Engineer: The target is the bacterial ribonuclease VapC: MIVIDSSAVVAILEREDDSALYARVIQDADDLTMSAVNAHECAVVLRRRRGPEGERILWLFLTDNGVQILPFDEEQARRASEAFGKYGKGIDAKARLNLADCAAYALAKSLSAPLLFKGDDFIHTDIEVAAR

The starting nanobody, numbered sequentially rather than by an antibody scheme, is: QVQLQESGGGLVQPGGSLRLSCAASGSISLFWEMGWYRQAPGKQRELVAAIGILGSANYADSVKGRFTISRDNAKNTVYLQMNSLKPEDTAVYYCTAEGLLTGTEYWGQGTQVTVSS

Folding the sequences together gives this model.
Amino acid sequence: MIVIDSSAVVAILEREDDSALYARVIQDADDLTMSAVNAHECAVVLRRRRGPEGERILWLFLTDNGVQILPFDEEQARRASEAFGKYGKGIDAKARLNLADCAAYALAKSLSAPLLFKGDDFIHTDIEVAAR
Amino acid sequence: QVQLQESGGGLVQPGGSLRLSCAASGSISLFWEMGWYRQAPGKQRELVAAIGILGSANYADSVKGRFTISRDNAKNTVYLQMNSLKPEDTAVYYCTAEGLLTGTEYWGQGTQVTVSS
């Protein structure tokens, strides 16, 4: 089981230099999960970059790969708020997690699952990393 | 499990135009990349054009400005609009598609394009 951050999905769909790494992790995982907050973030990013077609491709990607979009309920909101208090932008100079990052973190911690992401957003947190 | 069906090849005069189409069918609904290669007799197969799932296209230098690649993700179809055709464009044109995540390459049987001198 892995939790997918929006940064990894965008990297795959844009075919960025490291997309093959994220693709392998997704293919090897037994279960794929994503916070509803990160799914929404992905949709907005791709719609802004590529118009309605980009958003349509996102939803097809998530469906075709069996990505389970999990609700952002009160428990998740409380976990994300705690994560922001530890690692949030303006709180921790190194981690600087934003709102959507905290949602990905909260889901990964609640499932005791590694997080798949691109970049430096989470490397200064205690999250388990899915990337190889 | 994936089949690529090419169409639109044929005989055309120099300076003319052709539009190639390639529809993908089978169990895969998304492709990371779709594109066209060509092979003239006695030459190596070469990339003509490729287009990513989000619409980023790249072209061989020899066709840049004359050929335009596009794709319709809803139909899993890739197109090659070939304008200002030259005798050196004469080749068998092969459709390709690369499965999303797997990277598996699929190839069509090819379609002949002949530009008469």

Structures and binding effects here are all computed, with no experimental measurements behind them.

Which direction does affinity move with W32Y/G99L?

Analyst: Sharply downward, in the predictions, with no reliable pose. In CDR1, W32 packs against the target's I12, R15 and A23 and hydrogen-bonds to the I12 backbone, while G99 in CDR3 makes no steady contact. Tyrosine may be unable to replace the larger indole, but the substitutions aren't separated.

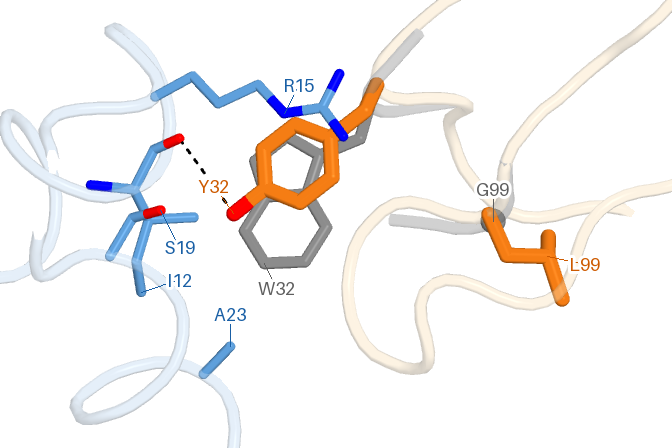
W32Y/G99L beside target I12, R15, S19 and A23, with old side chains gray, new ones orange and target residues blue. Here and below, any dashes link polar atoms that lie close in one sampled model; the text follows the consensus of the predictions, so the two can differ.

Engineer: Gain, loss or no change from S29G/L30I?

Analyst: A large predicted loss, again without a trustworthy pose. In the parent, the best design so far, these CDR1 residues meet a target helix: S29 hydrogen-bonds to D64, and L30 rests on L60 and F61. Glycine removes a hydroxyl and may loosen the loop, though either substitution could be responsible.

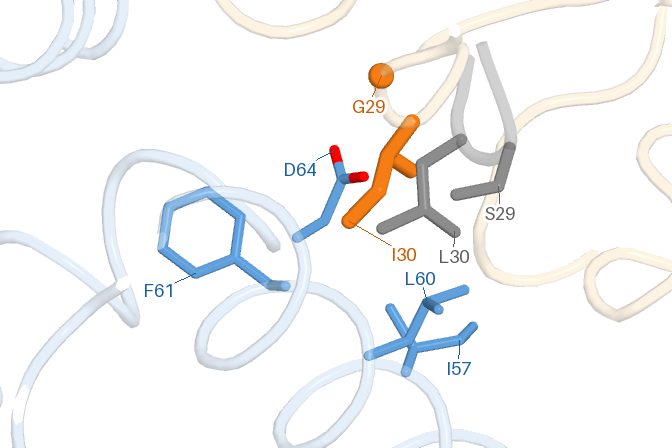
S29G/L30I with target I57, L60, F61 and D64.

Engineer: Does L54W/G99L strengthen or weaken the complex?

Analyst: It is predicted to strengthen it, and becomes the parent. In CDR2, L54 touches the target's L13, E14, R50 and I57. Tryptophan gives up E14, adds L46 and G54, and hydrogen-bonds to the L13 backbone, while L99 gains a backbone hydrogen bond to R15. The binder's S29 and W32 lose their hydrogen bonds, and W32 shifts from I12 to E14. The indole plausibly fills its site better, although it shares the credit with L99.

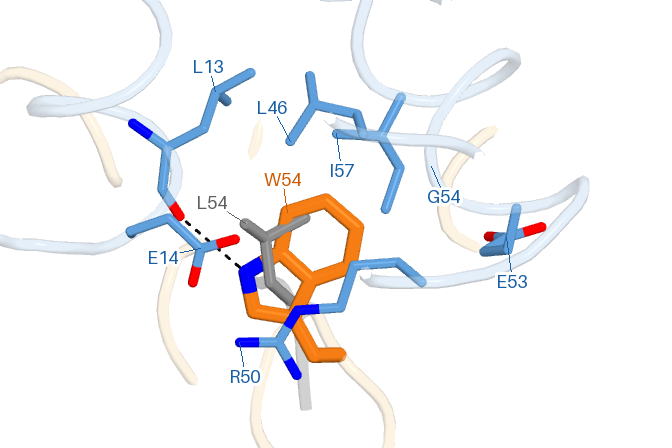
L54W with target L13, E14, L46, R50, E53, G54 and I57.

Engineer: W32Y/S56E: good idea or bad idea for binding?

Analyst: Bad idea; predicted binding drops. Y32 keeps the target's R15 but loses E14, and the binder's L101 leaves I12. Position 56 in CDR2, previously without steady contact, forms a salt bridge with target R50. That exposed charge pair may be worth less than the lost packing.

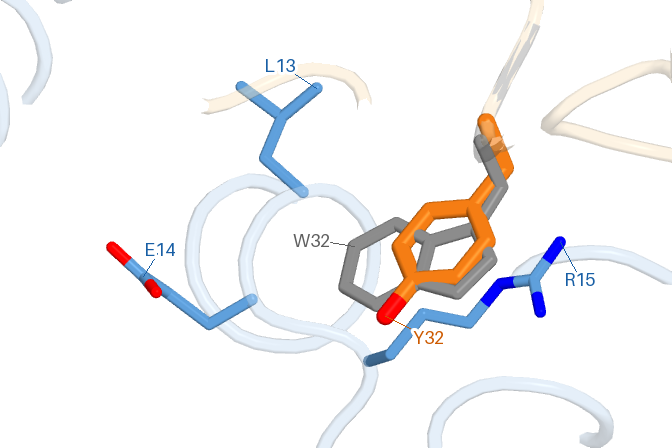
W32Y with target L13, E14 and R15.

Engineer: Which way does affinity go with L100F/L101K?

Analyst: Far down, by prediction, and no convincing pose emerges. Both CDR3 leucines contact the target's I12 and F61, with L101 also reaching A23 and Q27. Lysine could put a charge into this largely nonpolar patch, and phenylalanine could crowd it.

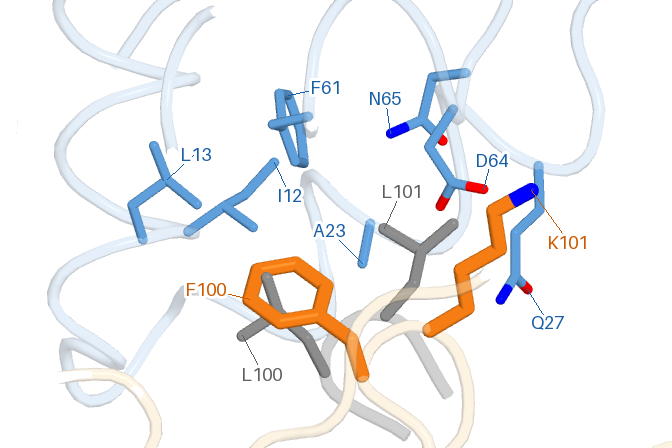
L100F/L101K with target I12, L13, A23, Q27, F61, D64 and N65.

Engineer: Gain, loss or no change with L30H/W32H?

Analyst: A heavy computed loss, with no dependable pose. The parent's L30 covers target L60 and F61, and W32 lies against E14 and R15. Histidine is more polar than either and smaller than tryptophan, so it may reproduce neither fit.

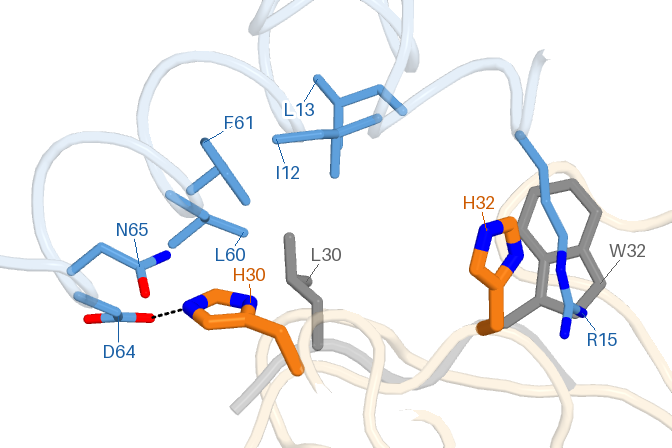
L30H/W32H with target I12, L13, R15, L60, F61, D64 and N65.

Engineer: Does S29E/L30M strengthen or weaken binding?

Analyst: Weakens it, in the model. M30 keeps leucine's contacts with target L60 and F61, and E29, like serine, only grazes D64. The framework's N73 loses target I57. Glutamate near an aspartate may be unfavorable, but the contacts don't clearly explain the drop.

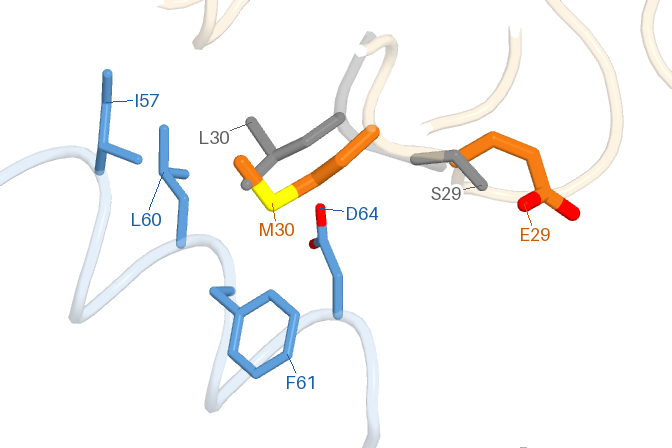
S29E/L30M with target I57, L60, F61 and D64.

Engineer: Is W54E/L100D a good or bad idea?

Analyst: Bad idea; expected binding falls steeply, and the pose is uncertain. W54 packs among target L13, L46, R50, G54 and I57, and L100 against I12 and F61. Carboxylates are costly to strip of water and probably suit these sites poorly, even with arginines nearby.

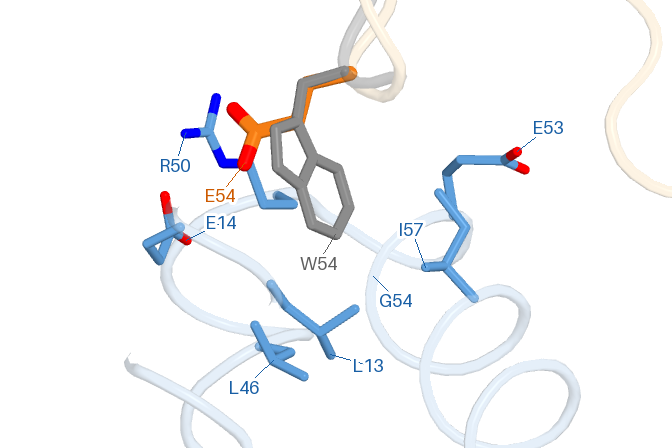
W54E laid onto the parent's pose, with target L13, E14, L46, R50, E53, G54 and I57.

Engineer: Where does affinity move with S29R/L30R?

Analyst: Nowhere much, as predicted, so the parent stays. R29 now packs on target D64 and hydrogen-bonds to its backbone. R30 keeps L60, loses F61, and adds a salt bridge and backbone hydrogen bond with D64. Meanwhile W32 loses target E14 and W54 loses L46. The polar gains may just offset the lost packing.

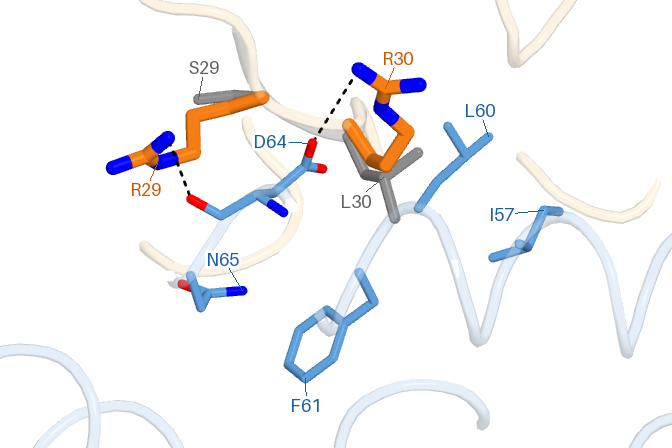
S29R/L30R with target I57, L60, F61, D64 and N65.

Engineer: Is I28L/E98D a gain, a loss or no change?

Analyst: A large modelled loss. In CDR1, I28 packs on target D64, which leucine hardly reaches. In CDR3, E98 forms a salt bridge with R15 on a target loop, and aspartate, one carbon shorter, loses it. W32, W54 and L101 also shed contacts. Reach and shape seem to matter even when the chemistry is conserved.

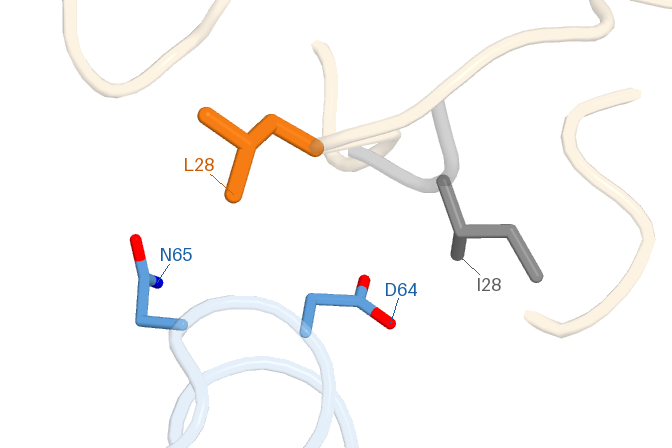
I28L with target D64 and N65, the parent laid onto the new pose.

Engineer: Is the complex stronger or weaker with L30Y/T102V?

Analyst: Much weaker in prediction, with no settled pose. T102 in CDR3 only brushes target Q27, whereas L30 sits against L60 and F61. A rigid ring may not fit there, though valine could also disturb CDR3.

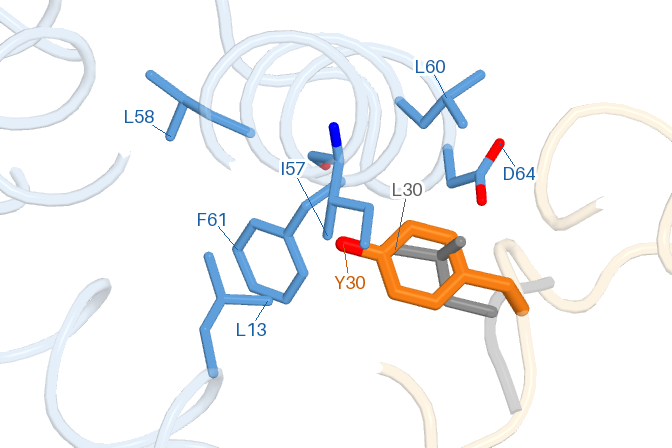
L30Y laid onto the parent's pose, with target L13, I57, L58, L60, F61 and D64.

Engineer: W32Y/L100W: good or bad for binding?

Analyst: Bad; computed binding drops sharply and no credible pose remains. Tryptophan may overfill the space L100 occupies by target I12 and F61. W32, against E14 and R15, is also replaced, and every variant carrying Y32 has lost ground.

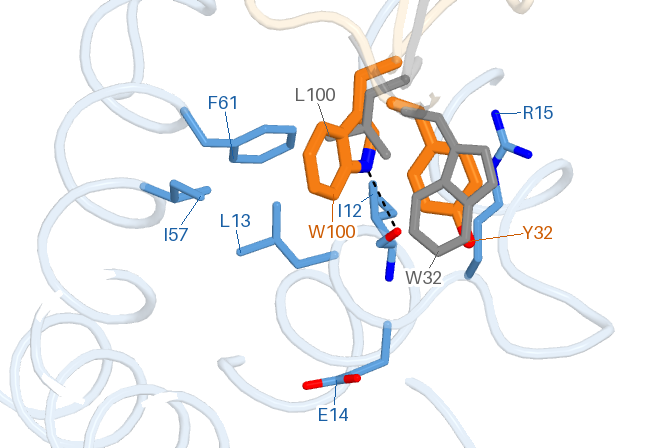
W32Y/L100W with target I12, L13, E14, R15, I57 and F61.

Engineer: Which direction does L30I/G52K take affinity?

Analyst: Upward, in the predictions, making this the parent. I30 keeps target L60 and F61 and adds I57. K52 in CDR2, like glycine, has no steady contact. The binder's I28 gains L60 and L100 gains L13, while W54 stops packing on L13 and N73 moves from I57 to E53. Isoleucine's branching may suit this helix, but lysine could act indirectly. L30I's earlier loss may reflect S29G or the different parent.

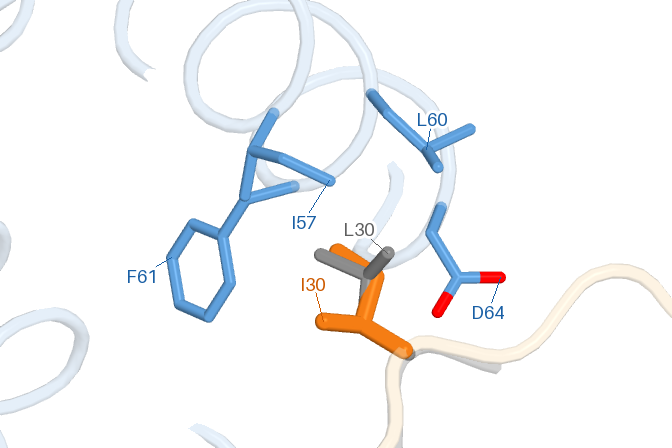
L30I with target I57, L60, F61 and D64.

Engineer: Gain, loss or no change from S29G/I53R?

Analyst: A large predicted loss. Position 29 still just skims target D64. In CDR2, R53 keeps isoleucine's contact with I57 and forms a salt bridge with target E53, but lies close to positively charged R56. I28, W54 and N73 each lose packing. Repulsion may contribute, as may glycine's flexibility, since both S29G variants fare poorly.

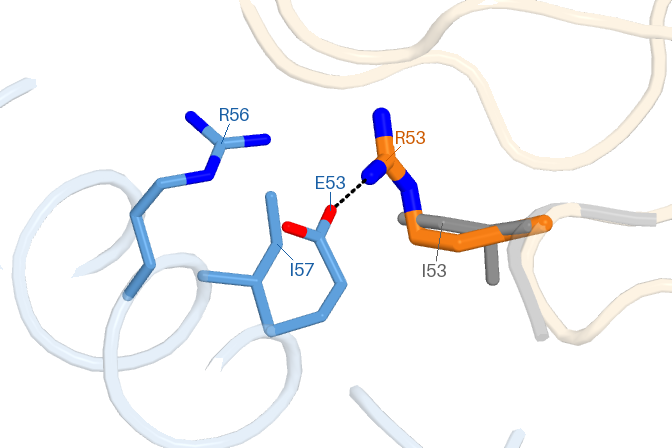
I53R with target E53, R56 and I57.

Engineer: Does I53L/L99A strengthen or weaken the complex?

Analyst: It strengthens the modelled complex, and both substitutions are kept. The contacts don't explain why: L53 gives up target I57 and only grazes L13, while A99 loses the backbone hydrogen bond to R15 and scarcely touches it.

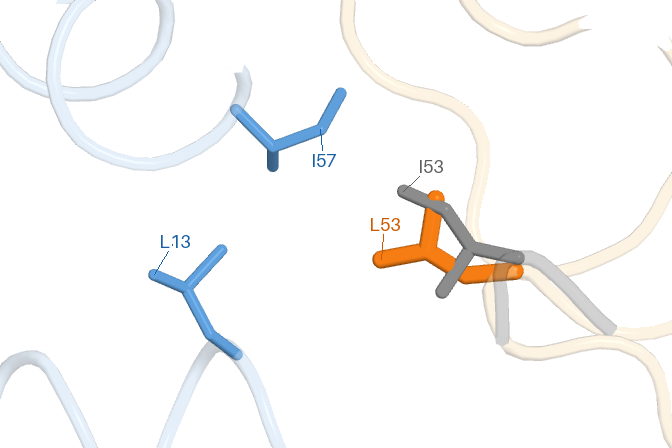
I53L with target L13 and I57.

Engineer: Which design is best overall?

Analyst: That last variant, carrying L30I/G52K/I53L/L54W/G99A. It has a confidently modelled interface and is predicted to bind far better than the start.

Its sequence is: QVQLQESGGGLVQPGGSLRLSCAASGSISIFWEMGWYRQAPGKQRELVAAIKLWGSANYADSVKGRFTISRDNAKNTVYLQMNSLKPEDTAVYYCTAEALLTGTEYWGQGTQVTVSS

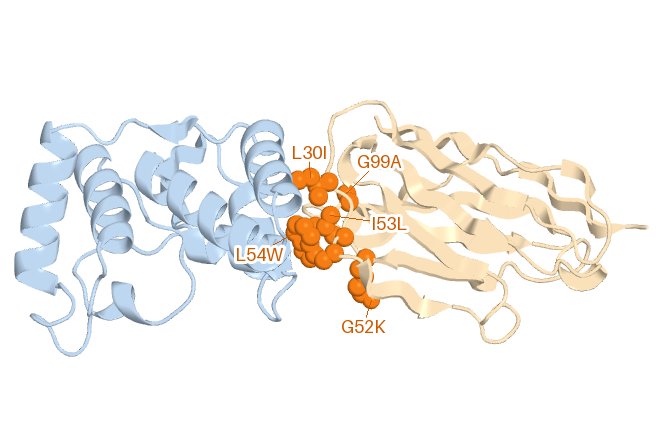
The final complex, with the target pale blue, the binder pale orange and side chains differing from the start as orange spheres.

Engineer: What does this target want from a binder?

Analyst: The predictions favor well-fitted nonpolar side chains against its helices. That means isoleucine at 30 on target I57, L60 and F61, and tryptophan at 54 among L46, R50, G54 and I57, hydrogen-bonded to the L13 backbone. Leucines at 100 and 101 flank target F61, the first reaching I12 and L13, the second A23, I26 and Q27.

At target R15, they favor W32 for packing and E98 for a salt bridge. The binder's S29 and N73 add hydrogen bonds to target D64 and E53, respectively.

They disfavor variants with smaller rings at 32, aromatics at 30 or 100, glycine at 29, aspartate at 98, or charges at 53, 54, 100 or 101. No variant that adds a salt bridge improves predicted binding. Because substitutions come in pairs, each single-position preference remains an inference.